Designing a nanobody against the anti-sigma F factor antagonist

The target is the anti-sigma F factor antagonist from Bacillota, a regulator of sporulation. The site combines a strand near its N-terminus, a helix bearing both positive and hydrophobic side chains, and the adjoining loops.

Target sequence: MATEYQVENRTLYVRLDGELDHHLAERVRHKCDVILKSYPIRDIEFDFKNTGFMDSSGVGMILGRYKQLKPLGGTVSVVNVNDVVKRIVHMAGLHKIINER

Starting nanobody: EVQLVESGGGLVQPGGSLTLSCAASGFSISIKAGAWYRQAPGKKRELVAGISAGGSTKYMDSVKGRFTISRDNAKNSVYLQMNSLRAEDTAVYYCATEVSFPDDDDDTGDKAILWGQGTLVTVSS

Folding the sequences together gives this model.
């Protein structure tokens, strides 16, 4: 399946599809960059419903979006994370800077 | 800035009519598919009508014969003419269009949608 992007009310919603590894992380980073240049985005939400794992590339991609949005007063959120991804979020310290829902 | 802005919503009696407008700014709608979706309280957002860049239209079954989607490329707009309105048509109506990734050469099948903020239509006695 393909990754889906939706722009609504200054929020970019990203529905990830498959493991968030180096290849997917780079693809998502690039498309987020394109969207952020074209649209007035303040917040990003990553939906992990179809993503059961991520590696350090995925962590770095999320951290990079946080750094992009923080000067704008914006936020990064993750939703529908399973126990594996939640543990990775916590071990990487991401829970200190992003919202889990 | 790039956005879609809906207008034309309001309160109307059963059997009445409304015209919704969706104005695109910051990009040309003429090369894109346009669509209207609606969302009633507590329900999922559903496709009401779509129009291709070439002008081909499609409709959900419950609105066929009552609603007409159209486009006016000179005004950079998409419209939804709603006739014979019923109480079950009450919803927030959203305009949507596809977002292009101009340097996406890898044919990933990734989809991107731009939504408007919505306009409320209430059909009530």
């Amino acid at each position: 399946m393909a990754t889906e992007y939706q722009v609504e009310n200054r929020t970019l919603y990203v529905r990830l599809d498959g493991e968030l590894d180096h290849h997917l992380a780079e693809r998502v980073r690039h498309k987020c960059d394109v969207i952020l240049k074209s649209y007035p985005i303040r917040d990003i939400e990553f939906d992990f419903k179809n993503t059961g794992f991520m590696d350090s590339s995925g962590v770095g991609m999320i951290l990079g979006r946080y750094k992009q949005l923080k000067p704008l007063g914006g936020t990064v959120s993750v939703v529908n994370v399973n126990d594996v991804v939640k543990r990775i979020v916590h071990m990487a310290g991401l829970h200190k800077i992003i919202n889990e829902r | 800035e790039v956005q879609l802005v809906e207008s034309g919503g309001g309160l109307v009696q059963p059997g009445g009519s409304l015209t919704l407008s969706c104005a695109a700014s910051g990009f040309s709608i003429s090369i894109k598919a346009g669509a209207w979706y609606r969302q009633a309280p507590g329900k999922k957002r559903e496709l009401v009508a779509g129009i291709s860049a070439g002008g081909s239209t499609k409709y959900m079954d419950s609105v066929k014969g009552r609603f007409t989607i159209s486009r006016d490329n000179a005004k950079n707009s998409v419209y939804l003419q709603m006739n014979s309105l019923r109480a079950e048509d009450t919803a927030v109506y959203y305009c949507a269009t596809e977002v292009s990734f101009p340097d996406d050469d890898d044919d990933t099948g990734d989809k991107a949608i731009l939504w408007g903020q919505g306009t409320l239509v209430t059909v009530s006695s």

All structures and effects on binding here come from computation rather than experiment. Numbering runs sequentially along each chain, with no antibody scheme. Mutations are always in the binder and are made on the working design, the best so far.

At the start, binder residues Lys111, Ile113 and Trp115 pair with the target strand through backbone hydrogen bonds, while Phe101, Asp104, Thr108 and Asp110 of the CDR3 loop meet the helix.

1. Which direction does binding move with Phe101 to Pro? Result: Sharply downward, in the prediction. Phe101 rests against target Tyr5, Lys31, Val34 and Ile35, whereas the proline variant cannot be placed reliably on the target. Proline removes the aromatic ring and constrains the backbone, and either could explain the loss. Phe101 stays.

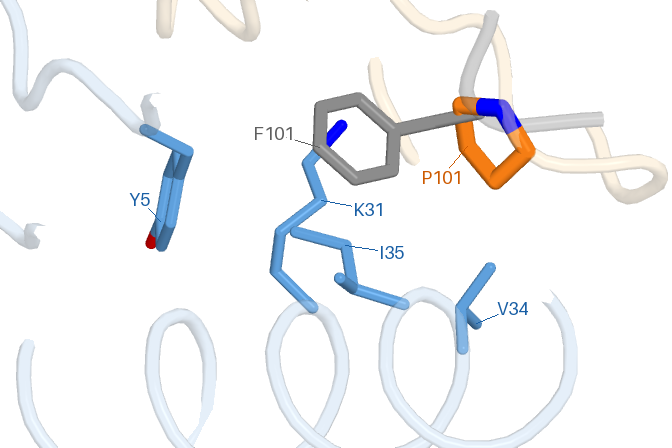
Phe101 to Pro, with the old side chain gray, the new one orange, and target Tyr5, Lys31, Val34 and Ile35 blue. Throughout, dashed lines are the polar contacts of just the one model drawn; the description keeps to bonds found in a majority of the models.

2. Is Thr108 to Ser bad news for binding? Result: No, good news: predicted binding rises. Both residues touch target Arg27 and hydrogen bond to target Lys31. Serine keeps the hydroxyl but sheds a methyl group, perhaps making room for binder Asp110, which now also lies against that arginine. Ser108 joins the working design.

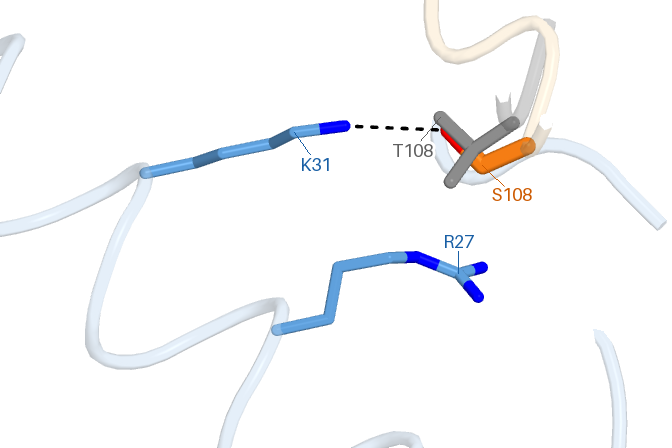
Thr108 to Ser, beside target Arg27 and Lys31.

3. True or false: the variant with Asp110 to Ser and Ile113 to Val binds less tightly than the working design. Result: True, it is predicted to bind far less tightly. No dependable bound arrangement emerges. Asp110 had salt bridges to target Arg27 and Lys31, which neutral serine cannot form, while valine could in principle keep the backbone bonds of Ile113. The lost charge is a plausible cause, but the mutations are not separated. Both are dropped.

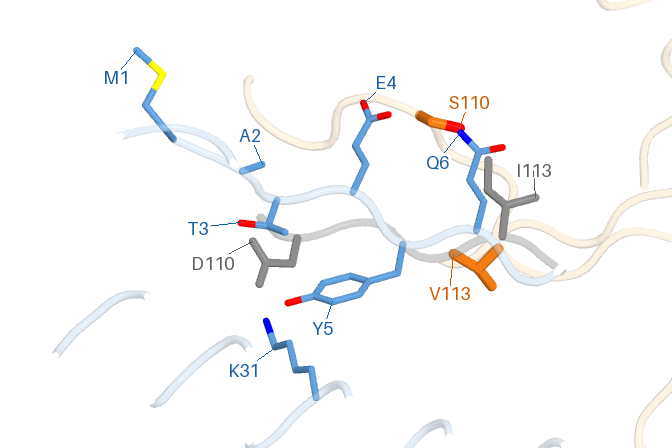
Asp110 to Ser and Ile113 to Val, overlaid on the earlier pose, with target Met1 through Gln6 and Lys31.

4. Does Ile113 to Thr strengthen the binder's hold? Result: No, computed binding stays roughly where it was. Threonine makes the same backbone hydrogen bonds to target Tyr5 and Val7. These need no particular side chain, which may explain the tolerance here. The working design keeps Ile113.

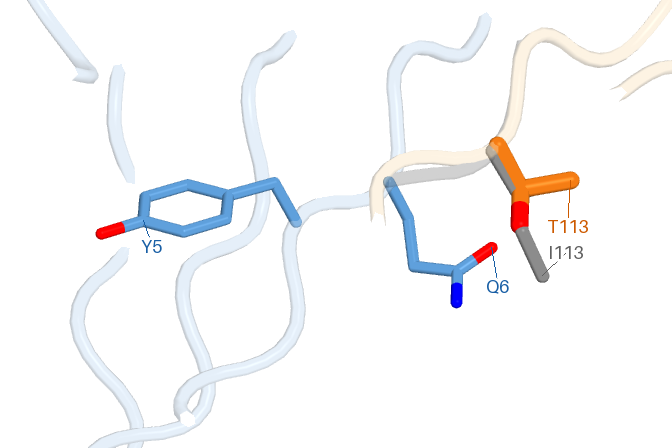
Ile113 to Thr, beside target Tyr5 and Gln6.

5. Does Ser30 to Arg hurt or help binding? Result: It helps, according to the model. Neither residue at this CDR1 position contacts the target steadily, so the effect seems indirect. Binder Leu4 gains a backbone hydrogen bond to target Tyr39, and binder Ile29 replaces Val99 against that ring. Binder Phe101 trades target Tyr5 and Lys31 for Ser38. Arg30 is carried forward alongside Ser108.

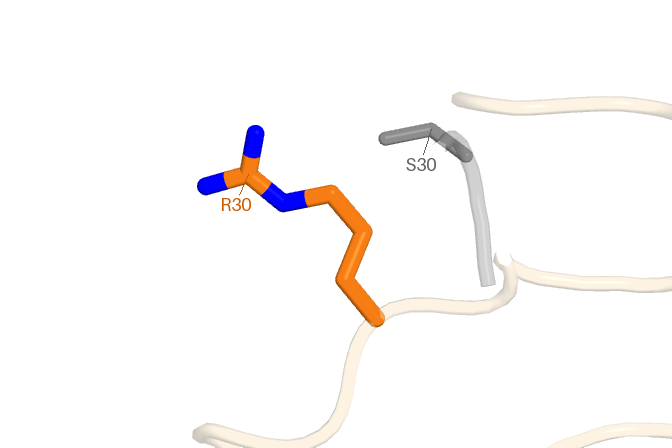
Ser30 to Arg, with the old binder overlaid on the new pose and no target residue near enough to draw.

6. Is binding enhanced by the Ser100 to Pro variant? Result: No, predicted binding is diminished. Neither residue has a lasting target contact, but proline may reshape CDR3. Its neighbor Phe101 returns from target Ser38 to Tyr5 and Lys31, and binder Leu4 and Ile29 let go of target Tyr39. The variant is set aside.

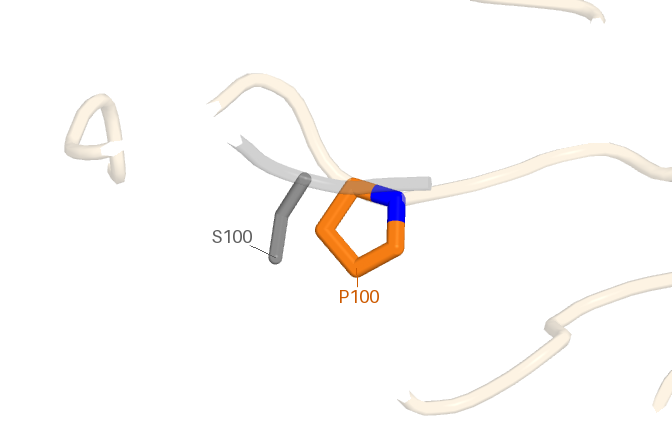
Ser100 to Pro, with no target residue near enough to draw.

7. Which way does binding move with Ile29 to Val? Result: Downward, as modelled. In CDR1, Ile29 leans on target Ser38 and Tyr39 at the end of the helix. Valine, one carbon smaller, makes no steady contact and probably lacks the reach. Ile29 stays.

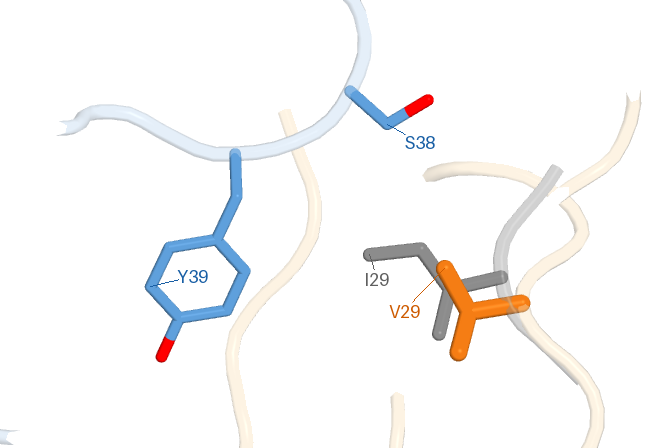
Ile29 to Val, beside target Ser38 and Tyr39.

8. Is Asp104 to Ser bad news for binding? Result: Yes, predicted binding suffers. Asp104 sits against target Lys31 and forms a salt bridge with it, while serine offers only a hydrogen bond. A negative charge appears to suit this lysine better than a neutral hydroxyl does. Asp104 is retained.

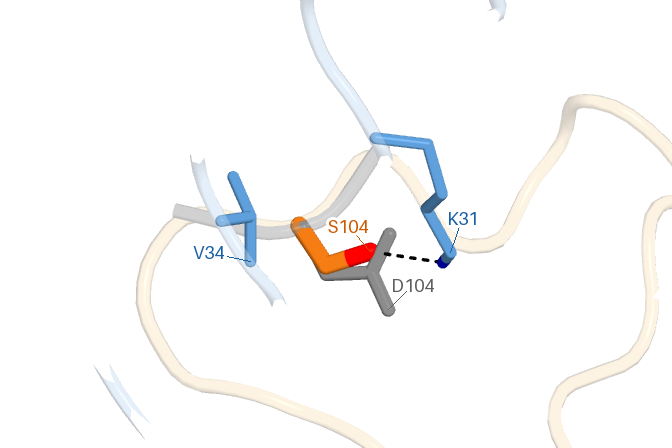
Asp104 to Ser, beside target Lys31 and Val34.

9. True or false: combining Ile113 to Tyr with Leu114 to Lys loosens binding. Result: True, and the predicted loss is large. Tyr113 keeps the strand pairing and adds contact with target Glu4. Lys114 occupies leucine's place against target Val7 and Tyr39, where a charge may be costly on a largely hydrophobic surface. Neither mutation can be blamed alone, and neither is kept.

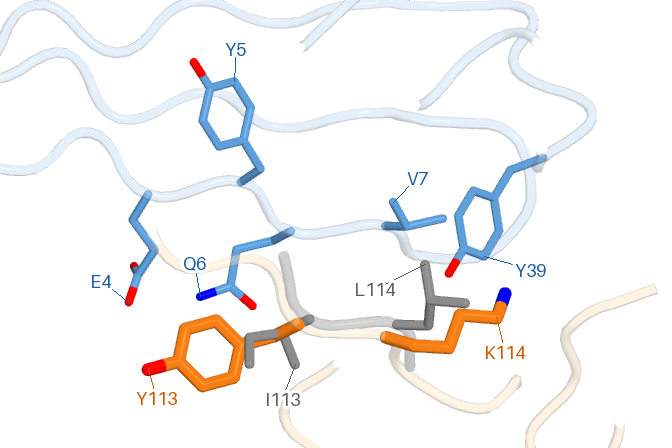
Ile113 to Tyr and Leu114 to Lys, with target Glu4, Tyr5, Gln6, Val7 and Tyr39.

10. Does Ile29 to Tyr strengthen the hold on the target? Result: No, modelled binding gets weaker. The new tyrosine touches target Ser38 and hydrogen bonds to it, but gives up isoleucine's contact with target Tyr39. The added polar bond apparently fails to make up for the altered fit, so Ile29 remains.

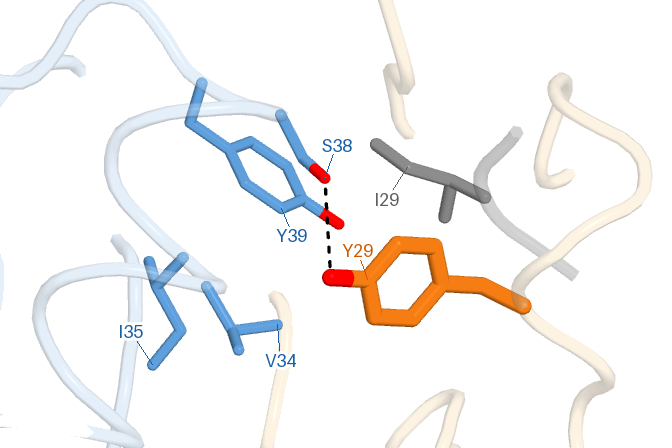
Ile29 to Tyr, beside target Val34, Ile35, Ser38 and Tyr39.

11. Do Phe101 to Trp and Asp104 to Asn together hurt or help? Result: They hurt predicted binding greatly. Tryptophan still covers target Val34 and Ile35, and reaches Tyr5 and Lys31 in place of Ser38. Neutral Asn104 loses the salt bridge to target Lys31 and finds no steady partner. Lost charge, added bulk or both may be responsible. The pair is discarded.

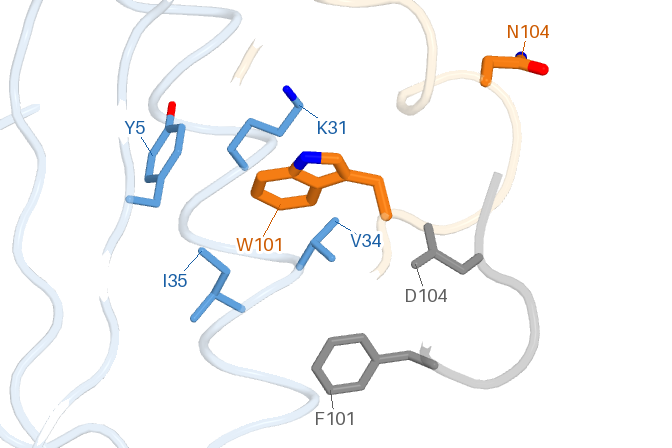
Phe101 to Trp and Asp104 to Asn, the old binder overlaid on the new pose, with target Tyr5, Lys31, Val34 and Ile35.

12. Is binding enhanced by Asp104 to Pro? Result: No, it is diminished in the model. Proline makes no lasting target contact, so the salt bridge to target Lys31 disappears. Binder Val2 gains a backbone hydrogen bond to target Ser38, seemingly too little to compensate. As with serine, the outcome suggests that the charge matters, and Asp104 stays.

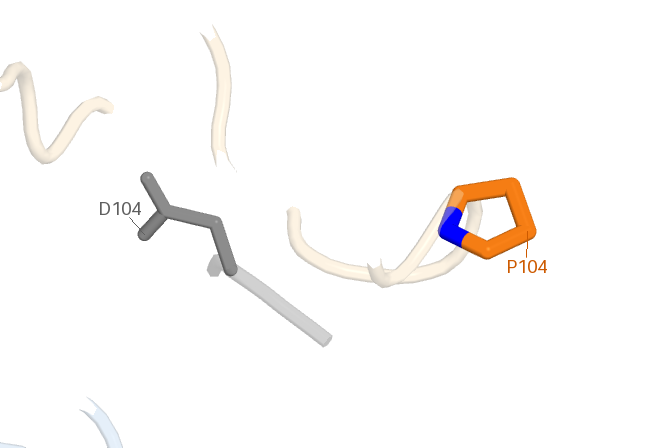
Asp104 to Pro, with the old binder overlaid on the new pose and no target residue near enough to draw.

13. Which direction does binding take with Ser100 to Pro plus Gly109 to Asp? Result: Downward, by prediction. Position 100 still has no steady partner, and Asp109, like glycine, only grazes target Ala2. The surrounding contacts shift much as they do with Pro100 alone, so the aspartate seems to offer no rescue. The working design is unchanged.

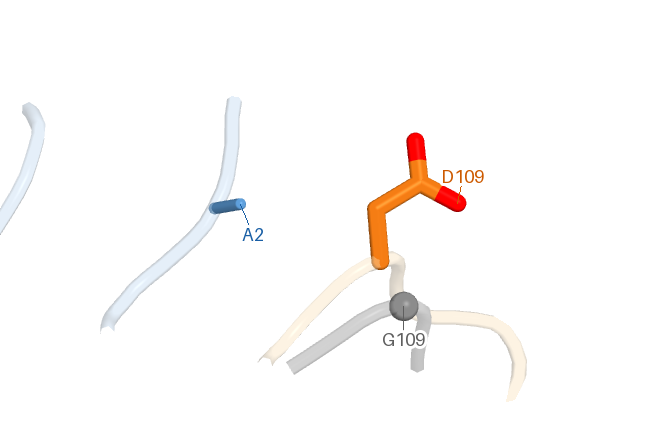
Gly109 to Asp, beside target Ala2.

14. With Arg30 now present, is Ile113 to Thr bad news? Result: Yes, computed binding suffers. In this working design Ile113 also touches target Gln6. Threonine keeps the backbone bonds but loses that contact, and the binder shifts on the target. The same mutation is neutral in variant 4, so its cost appears to depend on the rest of the design. Ile113 is kept.

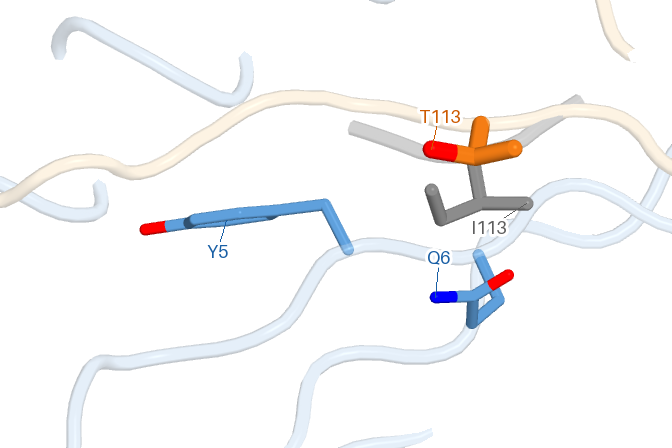
Ile113 to Thr, with target Tyr5 and Gln6.

15. True or false: the Asp110 to Lys variant binds less tightly than the working design. Result: True, it is expected to bind much less tightly. Asp110 hydrogen bonds to the backbone of target Thr3, rests on target Tyr5 and forms a salt bridge with target Arg27. With lysine, the model finds no convincing placement, plausibly because like charges now face each other. This agrees with variant 3, and Asp110 stays.

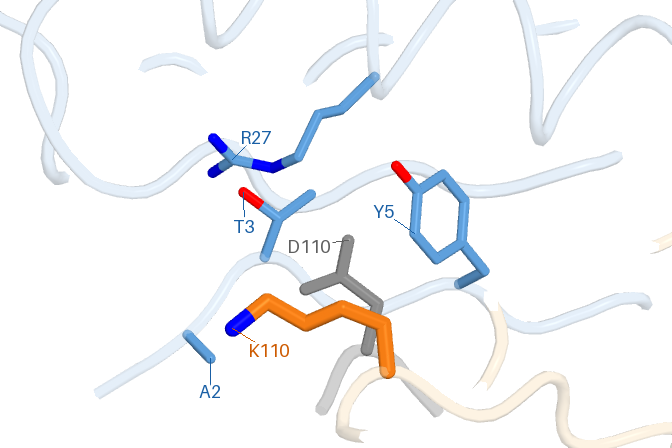
Asp110 to Lys, with target Ala2, Thr3, Tyr5 and Arg27.

16. Does pairing Ile29 to Tyr with Asp105 to Leu strengthen the hold? Result: No, predicted binding weakens. Tyr29 meets target Val34 instead of Ser38 and Tyr39, and Leu105 loses aspartate's glancing contact with target His30. Tyr29 is already unfavorable alone, so leucine's own effect is unclear. Neither is adopted.

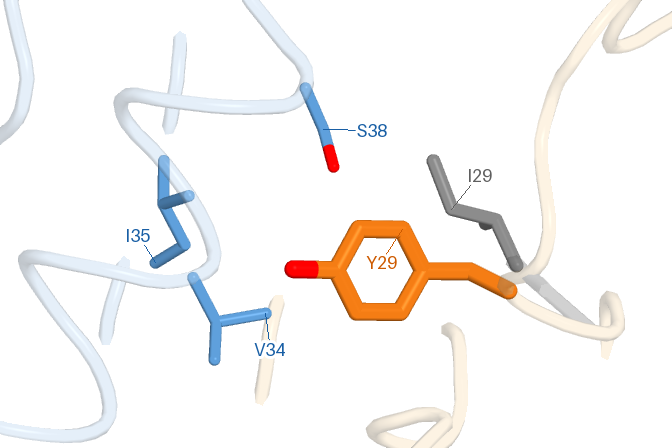
Ile29 to Tyr, the old binder overlaid on the new pose, with target Val34, Ile35 and Ser38.

17. Does Leu114 to Ile hurt or help? Result: It hurts, in the prediction. Both side chains lie against target Val7 and Tyr39, so the local contacts do not explain the drop. Isoleucine branches closer to the backbone and may fit this surface less comfortably. Leu114 remains.

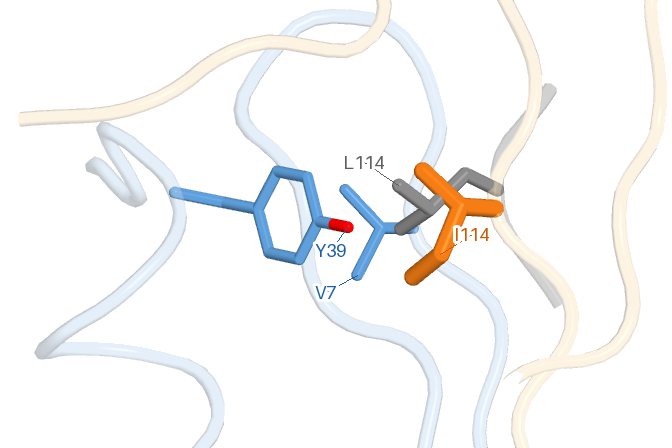
Leu114 to Ile, beside target Val7 and Tyr39.

18. Is binding enhanced by Ser100 to Pro together with Ala112 to Leu? Result: Yes, predicted binding is enhanced. Ala112 only brushes target Tyr5 and Lys31, whereas leucine settles against Tyr5 and Ile35, apparently filling hydrophobic space between strand and helix. Pro100 still has no steady contact, though binder Pro102 now meets target Val34. Because Pro100 alone is unfavorable, Leu112 probably drives the gain, but it may rely on the proline. Both are carried forward.

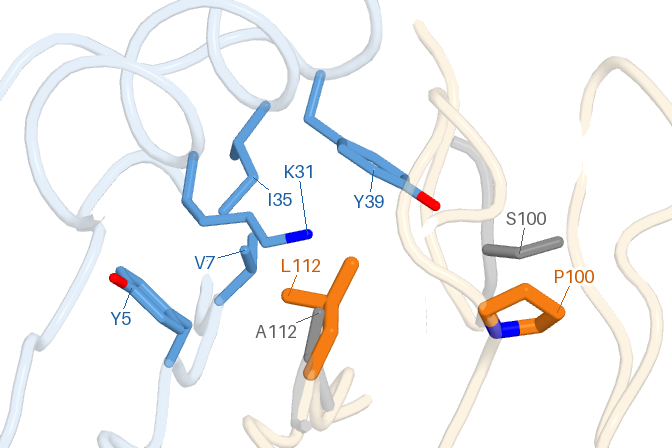
Ala112 to Leu and Ser100 to Pro, with target Tyr5, Val7, Lys31, Ile35 and Tyr39.

The best design overall is variant 18, which carries Ser30 to Arg, Ser100 to Pro, Thr108 to Ser and Ala112 to Leu. It is predicted to bind far better than the starting nanobody, and its interface is modelled with confidence.

Final sequence: EVQLVESGGGLVQPGGSLTLSCAASGFSIRIKAGAWYRQAPGKKRELVAGISAGGSTKYMDSVKGRFTISRDNAKNSVYLQMNSLRAEDTAVYYCATEVPFPDDDDDSGDKLILWGQGTLVTVSS

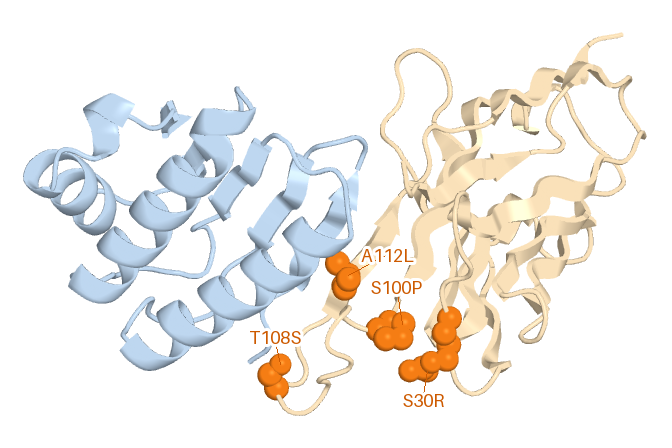
The final complex, with the target pale blue, the binder pale orange and side chains that differ from the start as orange spheres.

What does this target want from a binder? The predictions favor backbone pairing between binder Lys111, Ile113 and Trp115 and target Thr3, Tyr5 and Val7, supported by well-fitted hydrophobic side chains. These are phenylalanine at binder position 101 and leucine at 112 against target Tyr5 and Ile35, leucine at 114 against target Val7 and Tyr39, and isoleucine at 113 beside target Gln6.

Facing the helix, the predictions favor acidic residues. In the final model, binder Asp110 pairs with target Arg27 and binder Asp103 with target Lys31. Aspartate is also preferred at binder position 104 wherever it is tested, although its salt bridge is absent from the final interface. Small, polar Ser108 and the seemingly indirect Arg30 are favored in the binder too.

The predictions argue against removing or reversing the charge at binder positions 104 and 110, replacing the ring of Phe101 with proline, and exchanging Ile29 or Leu114 even for a close relative. They support Pro100 only in the company of Leu112.